Q: The target is a tail protein from a viral metagenome, possibly just one domain of it: MRAQITHRMEKVGPETVAILDDVTSGTFTFRKSGWLRAIEWESSNYASAATFTIAIADADGFTLYTSGALAHDSSGYIADVNRIIVDEEHTVTVTTGDPGVGGASINVTLLMER

The starting design is a 73-residue minibinder: QNYKQNLIKKLMKLIKKIKKLSNSKKIKKLLKFFKKQLKKLEKNADSDKPSKEEAATFLSIDFTLRRILKKVQ

The predicted pose of the binder on its target:
């Protein structure tokens, strides 16, 4: 007997983005095509009061998605991102501004439908 | 909104690249069909986010164009 897997969502990540004191952003790249539906994230408790953002750019540097302001020392799920990711390298940028002493650590998972 | 237009431009560039590399009648006919589909999708670019059907269409075109490109390069 063969089990049927009906889950349509696949994950890129989780990827940990480390942003050091006096650094304002960090990145990772991925190459997986599909229909990006959602982003899961988790942020460390960094020293600065600043919110952060998550952005995605295509291989030509076009920003196809930018989040709103996200709170540190929290986790979340961004529904309804709804972007088509074609088969090329993409860059995810997490921008905290200067997180302060101890830096920041933000985990990002992309949920793709195939 | 700009996102869908950027995606369409990217796929049109792939079509143009394949046209330069191949004289096949079968490929030319398929590229003409994809170009027509992309123009139809462009008419509905007011919506910032694609429907399930639009997403499937964009991804199918991208996959097929890249497969053809590998073959003709």

How does it sit?

A: All structures and outcomes here are computed, and no experiment confirms them. The binder's first and third helices flank target Ile84 and Val86. Helix 1 reaches target Phe62 and the acidic Asp58, Asp60 and Glu88, while helix 3 runs from target Trp35 to Asp87. The loop before helix 3 meets target Asp80, Asn82 and Arg83.

Q: Step 1 is K10N with S51N. Binder Lys10 forms salt bridges with target Asp58, Asp60 and Glu88, and binder Ser51 grazes target Trp35. Should this be considered a gain-of-binding variant?

A: No, predicted binding falls sharply, and the binder cannot be placed reliably. A short, neutral asparagine probably cannot replace lysine in that acidic cluster, though S51N may contribute.

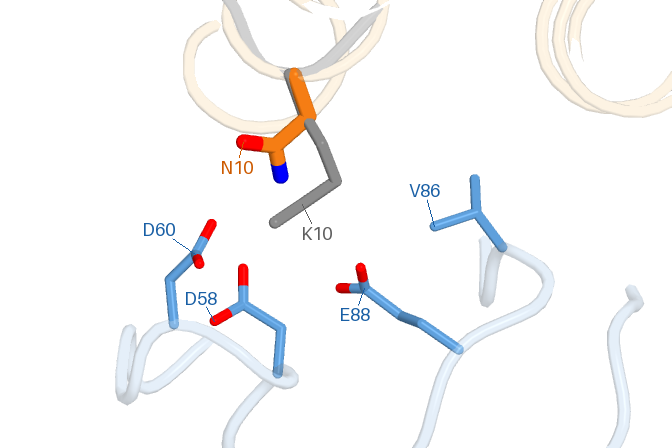
K10N near target Asp58, Asp60 and Glu88, laid onto the earlier pose, with the old side chain gray, the new one orange and target residues blue. Dashes in these pictures mark polar contacts in a single prediction; the description keeps to bonds found in a majority of the models.

Q: Step 2 is K52D, A55L and F58I. Binder Lys52 rests on target Trp35, binder Phe58 on target Ile84, and binder Ala55 on both. Do these mutations damage binding?

A: They do; modelled binding suffers badly. Binder Asp52 and Leu55 keep those partners, but Ile58 loses steady contact, and the loop lets go of target Asp80 and Asn82. The bulkier leucine may wedge the surfaces apart.

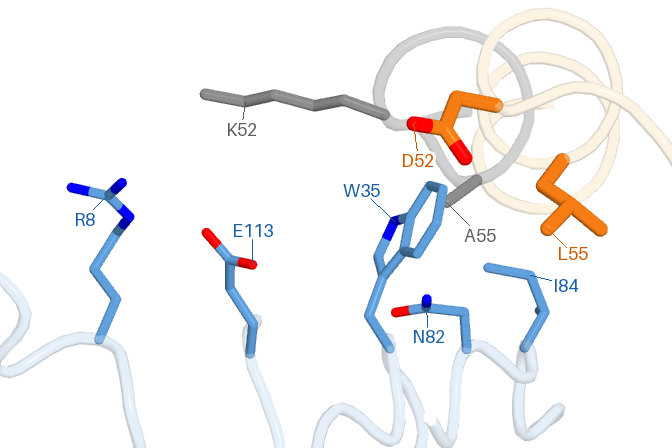
A55L and K52D near target Trp35, Asn82 and Ile84.

Q: Step 3 is N2V, E54R and A55G. Binder Asn2 brushes target Phe62 and binder Glu54 brushes target Ile84, which Ala55 also touches along with Trp35. What would you expect?

A: Expect much weaker binding. Binder Val2 settles on target Phe62, but Arg54 finds no steady partner and Gly55 hardly reaches target Ile84. The pose moves and the loop's polar links break. Glycine may both leave a gap and loosen the helix.

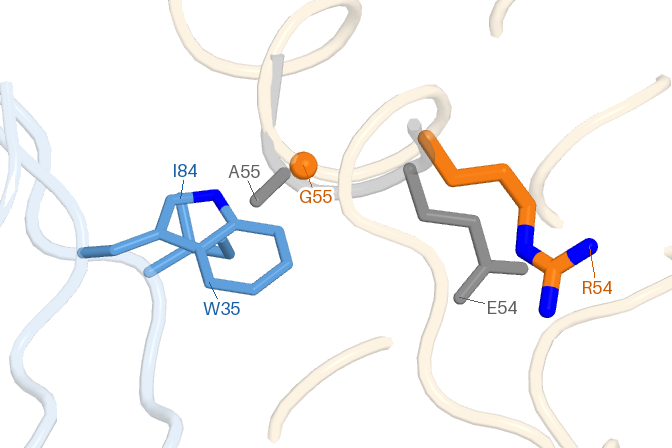
A55G and E54R near target Trp35 and Ile84.

Q: Step 4 is Y3F, F58Y and R66I. Binder Tyr3 lies against target Phe62, Leu64 and Arg83 and hydrogen-bonds to Ile84's backbone. Binder Phe58 covers target Ile84, and binder Arg66 bonds to target Glu88 and Asp87's backbone. Is this a gain?

A: No, the prediction is far worse, with no dependable pose. The mutations remove polar groups that anchor both helices, a plausible cause, though their effects cannot be separated.

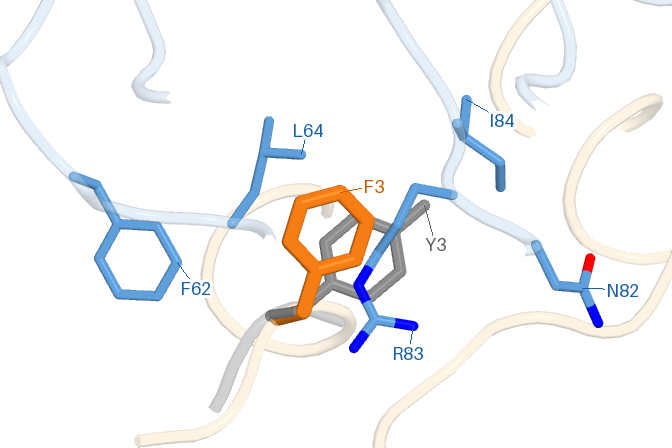
Y3F near target Phe62, Leu64, Arg83 and Ile84, laid onto the earlier pose.

Q: Step 5 is K49R with K52G. Binder Lys49 pairs with target Asp80 and touches Asn82, while binder Lys52 leans on target Trp35. Does binding suffer?

A: It doesn't; predicted binding is stable, and the starting design remains the best so far. Binder Arg49 keeps the salt bridge, and Gly52 only skims target Ile5 and Trp35. The side chain at 52 seems dispensable.

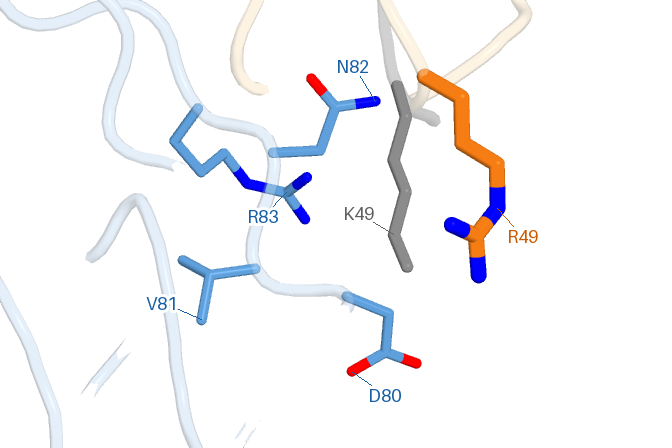
K49R near target Asp80 and Asn82.

Q: Step 6 is L59E with D62M. Binder Leu59 sits on target Gly34 and Ile84, while binder Asp62 touches target Val86 and hydrogen-bonds to Asp87's backbone. What should happen?

A: Expect much weaker binding. The binder shifts, putting Glu59 on target Trp35 and Met62 on target Gly34 and Ile84, and the loop's polar links go despite new contacts elsewhere. Likely a charge suits the nonpolar patch poorly, and methionine cannot replace aspartate's hydrogen bond.

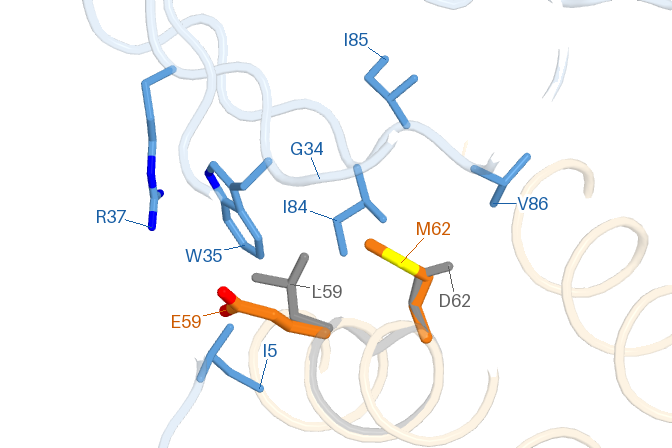
L59E and D62M near target Gly34, Trp35 and Ile84, with the old binder laid onto the new pose.

Q: Step 7 is E54Q, F58Y and L59F. All three original binder residues meet target Ile84, Glu54 only faintly, and Leu59 also meets target Gly34. Does this variant gain binding?

A: No, it is predicted to lose a great deal. Binder Gln54 has no steady contact, Tyr58 stays on target Ile84, and Phe59 leaves it for target Ser33 and Gly34. Binder Pro50 loses its backbone hydrogen bond to target Asn82. The ring at 59 may fit poorly where leucine sat.

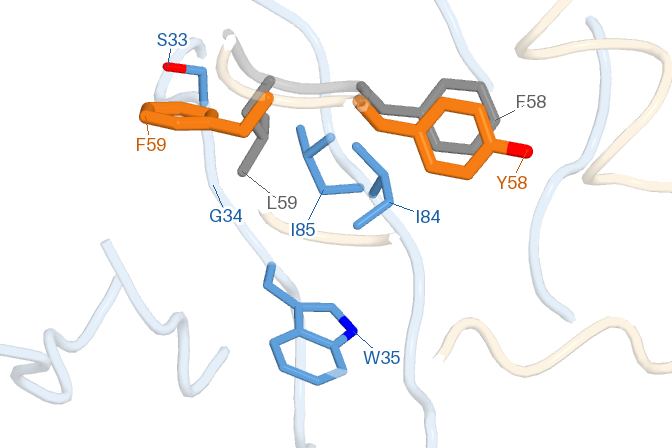
L59F and F58Y near target Ser33, Gly34 and Ile84.

Q: Step 8 is A55I with R66V. Binder Ala55 nestles against target Trp35 and Ile84, and binder Arg66 holds target Asp87 and Glu88. Is binding damaged?

A: It is, severely, in the prediction, and no trustworthy pose emerges. Isoleucine may crowd alanine's space, while valine cannot make arginine's polar bonds. Either could be responsible.

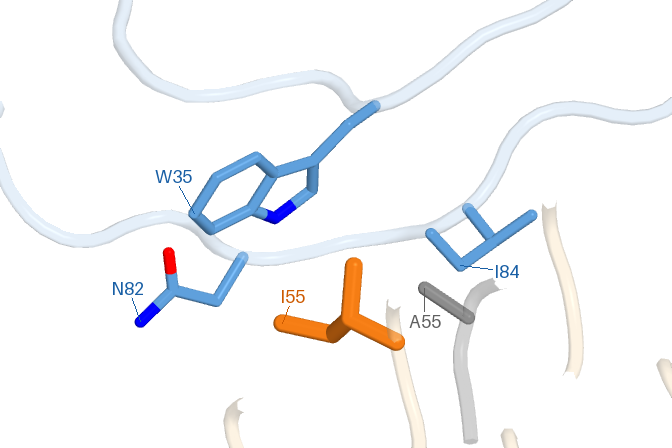
A55I near target Trp35, Asn82 and Ile84.

Q: Step 9 is N2T, N6H and F63R. Binder Asn2 grazes target Phe62, binder Asn6 touches it and hydrogen-bonds to target Asp58, and binder Phe63 has no steady partner. What would you expect?

A: Expect stronger binding, probably; this becomes the best design so far. Binder Thr2 changes little, while His6 keeps the hydrogen bond and lies against target Asp60 and Phe62. Binder Arg63 hydrogen-bonds to target Ser33 and its backbone, despite the like charge of target Arg114 nearby, and Leu59 now reaches target Trp35. These additions plausibly outweigh binder Asp48's lost salt bridge to target Arg83, though no mutation is tested alone.

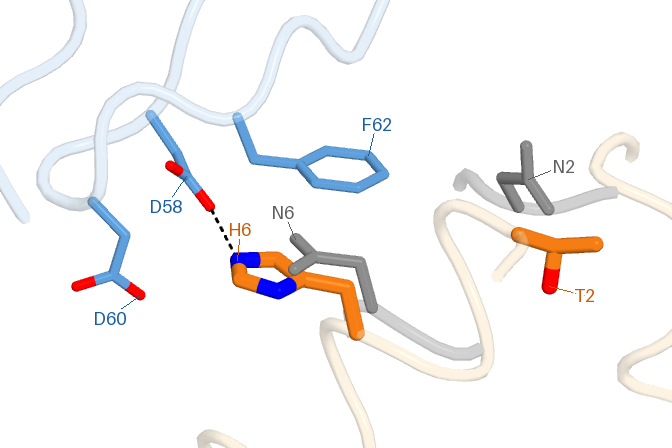
N6H and N2T near target Asp58, Asp60 and Phe62.

Q: Step 10 adds L7I and D62Q to that design. Binder Leu7 contacts target Ile84 and Val86, and binder Asp62 bonds to target Asp87's backbone. Should this count as a gain?

A: No, computed binding drops steeply. Binder Ile7 keeps only target Val86, Gln62 touches target Val86 and Asp87 without the hydrogen bond, and Arg63 loses target Ser33. Exact shape and reach seem to matter here.

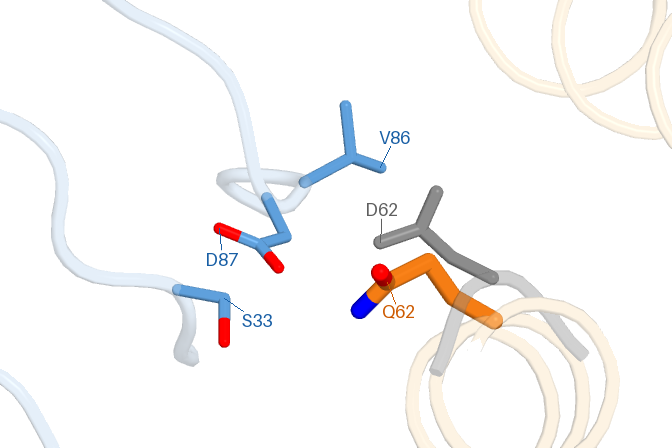
D62Q near target Ser33, Val86 and Asp87.

Q: Step 11 is T2V, D48E and F58L. Binder Thr2 skims target Phe62, binder Asp48 skims target Asn82 and Arg83, and binder Phe58 rests on target Ile84. Do they hurt binding?

A: They do; predicted binding suffers. Binder Val2 meets target Phe62 more fully, and Glu48 merely brushes target Arg83. Binder Leu58 stays on target Ile84, but Tyr3 stops resting against it. Poorer coverage of that isoleucine may be the cost.

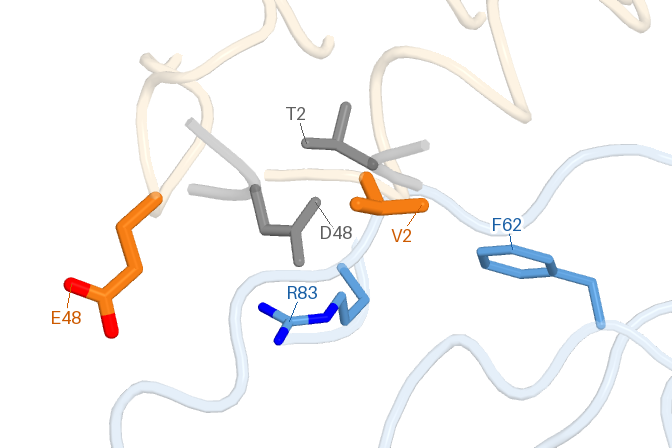
D48E and T2V near target Arg83 and Phe62.

Q: Step 12 is H6M with D62P. Binder His6 hydrogen-bonds to target Asp58, and binder Asp62 to target Asp87's backbone. What is the expectation?

A: Expect much weaker binding. Both bonds vanish and the pose changes, leaving binder Met6 on target Phe62 and Leu64 and Pro62 just grazing target Ser33. Binder Lys13 gains a salt bridge to target Asp60, apparently too little compensation. Proline probably also distorts helix 3.

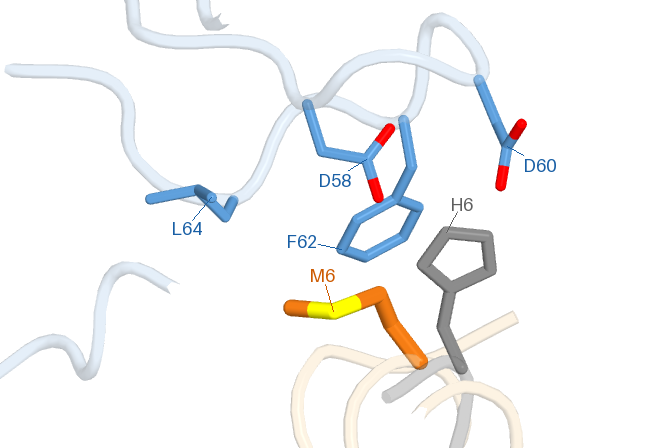
H6M near target Asp58, Asp60, Phe62 and Leu64.

Q: Step 13 is L59T, R63Q and R66N. Binder Leu59 covers target Gly34, Trp35 and Ile84, binder Arg63 bonds to target Ser33, and binder Arg66 to target Asp87 and Glu88. Is this a gain-of-binding variant?

A: No, it loses binding in the prediction. Binder Thr59 and Gln63 barely reach the target, and Asn66 touches target Asp87 without either polar bond. The shorter side chains probably cannot span the gap.

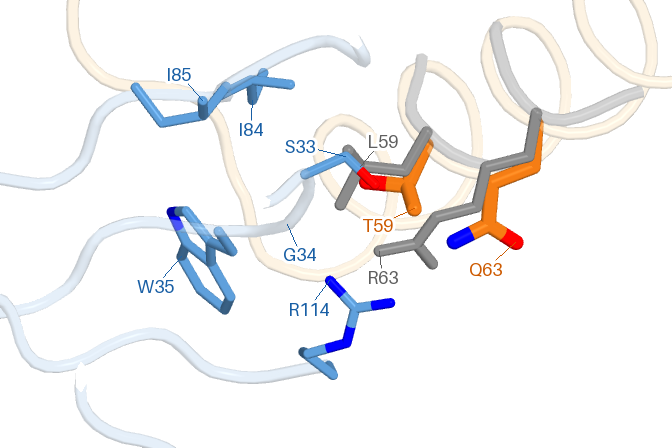
L59T and R63Q near target Ser33, Gly34, Trp35 and Ile84.

Q: Step 14 is A55S with L59I. Binder Ala55 and Leu59 both lie against target Trp35 and Ile84, with Leu59 also on Gly34. Does this damage binding?

A: It does; modelled binding weakens. Binder Ser55 adds a hydrogen bond to target Trp35, but Ile59 loses target Ile84, and the loop loses its bonds to target Asp80 and Asn82. Snug nonpolar packing may be worth more here than the new bond.

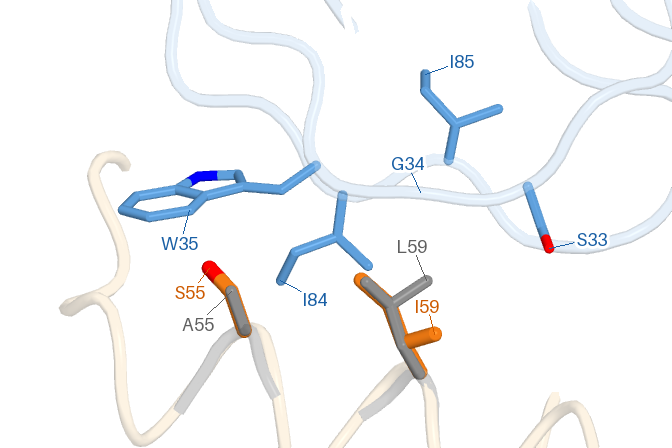
L59I and A55S near target Gly34, Trp35 and Ile84.

Q: Step 15 is Y3V with S51T. Binder Tyr3 touches target Leu64, Arg83 and Ile84 and bonds to Ile84's backbone, while binder Ser51 brushes target Trp35. What would you expect?

A: Expect stronger binding, probably, making this the best design so far. Binder Val3 sits on target Phe62 and Leu64, Thr51 still only brushes target Trp35, and Asp48 regains its salt bridge to target Arg83. Removing the ring may let that arginine settle, although S51T could contribute. Tyrosine's hydrogen bond appears dispensable, so its loss is a doubtful explanation for step 4.

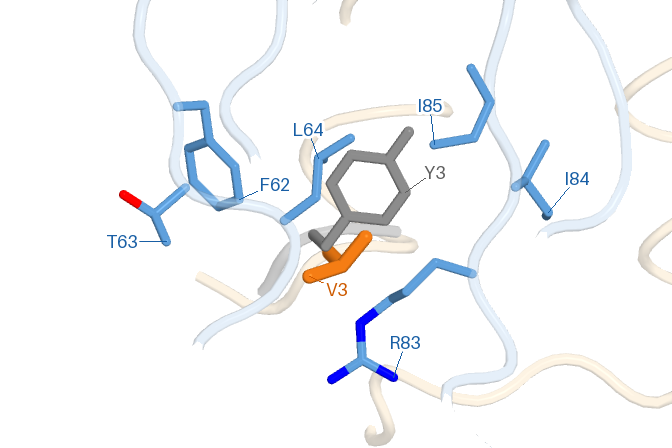
Y3V near target Phe62, Leu64, Arg83 and Ile84.

Q: Step 16 adds K49E, P50L and T57E to that design. Binder Lys49 pairs with target Asp80, binder Pro50 contacts target Asn82 and Ile84, and binder Thr57 has no steady contact. Does it gain binding?

A: No, the predicted effect is neutral, so it is not kept. The salt bridges to target Asp80 and Arg83 go, as does the backbone bond to Asn82. Binder Leu50 spreads over target Asn82, Arg83 and Ile84, perhaps compensating, while Glu57 stays clear.

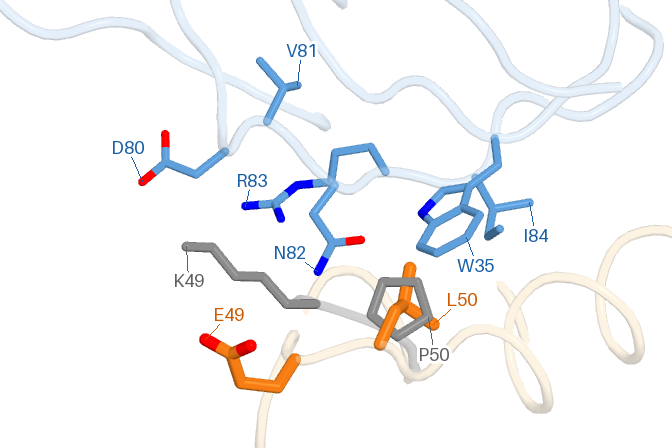
P50L and K49E near target Asp80, Asn82, Arg83 and Ile84.

Q: Step 17 is K49E with F58Y. Binder Lys49 meets target Asp80 and Asn82, and binder Phe58 meets target Ile84. Is binding harmed?

A: It isn't; computed binding holds steady, and the best design so far stands. Binder Glu49 still touches target Asn82, and Tyr58 target Ile84. The salt bridge to target Asp80 seems to matter little, and F58Y now looks a less likely culprit in steps 4 and 7.

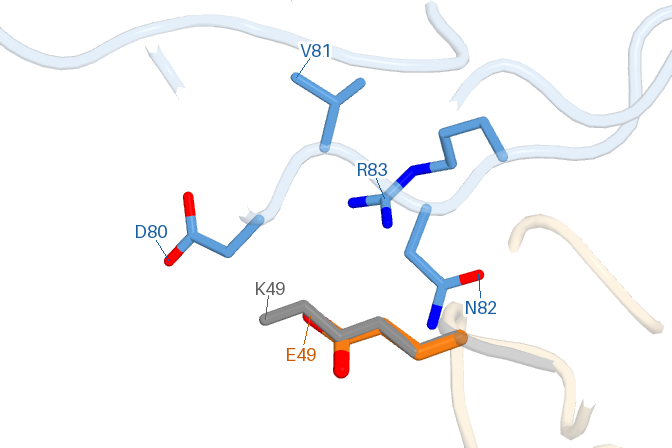
K49E near target Asp80 and Asn82.

Q: Step 18 is H6L with K49Y. Binder His6 bonds to target Asp58 and touches Asp60 and Phe62, while binder Lys49 pairs with target Asp80. What should we expect?

A: Expect much weaker binding. Binder Leu6 keeps only target Phe62, Tyr49 touches target Asn82, and Asp48 loses its bridge to target Arg83. Since position 49 tolerates either charge, the missing hydrogen bond at 6 is the likelier cause, though tyrosine's bulk cannot be excluded.

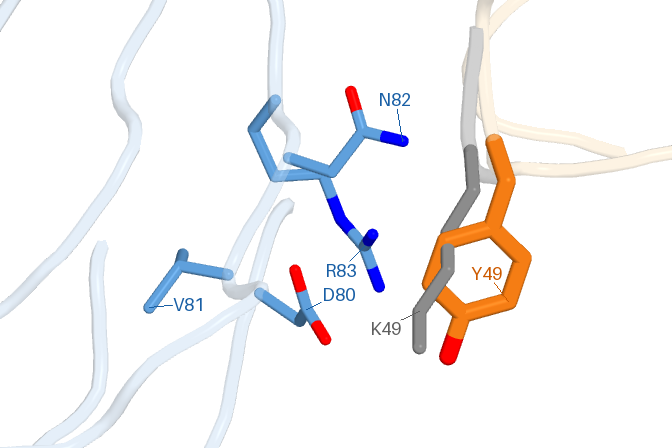
K49Y near target Asp80, Asn82 and Arg83.

Q: Which design is best overall?

A: The one from step 15, carrying N2T, Y3V, N6H, S51T and F63R. It is predicted to bind far better than the start, with a confidently modelled interface.

Its sequence is: QTVKQHLIKKLMKLIKKIKKLSNSKKIKKLLKFFKKQLKKLEKNADSDKPTKEEAATFLSIDRTLRRILKKVQ

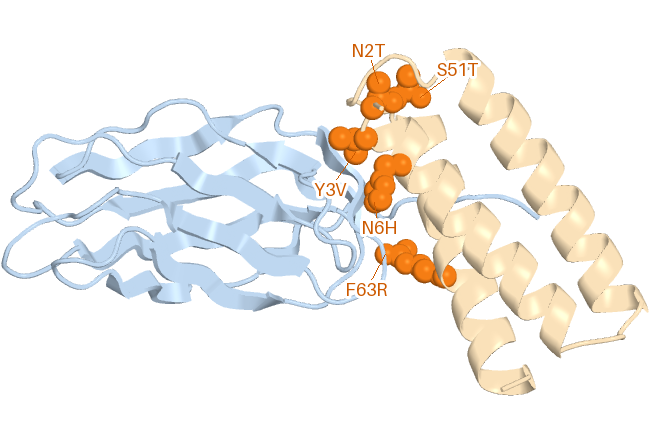
The final complex, with the target pale blue, the binder pale orange and side chains that differ from the start as orange spheres.

Q: What does this target want from a binder?

A: The predictions favor close nonpolar packing around target Trp35 and Ile84, supplied by binder Leu7, a small Ala55, an aromatic ring at 58 and Leu59. They also favor a compact valine at binder position 3, against target Phe62 and Leu64.

Around that core, they favor polar side chains of the right reach. Binder His6 and Lys10 serve the target's acidic cluster, binder Asp62 and Arg66 hold target Asp87's backbone, with Arg66 also pairing with Glu88, and binder Arg63 bonds to target Ser33. Binder positions 49, 50, 52 and 57 appear more forgiving.

Avoid replacing Ala55 or Leu59, putting glycine or proline in the middle of helix 3, or giving up the polar bonds at 6, 10, 62 and 66. Because the mutations come in groups, each of these preferences is an inference.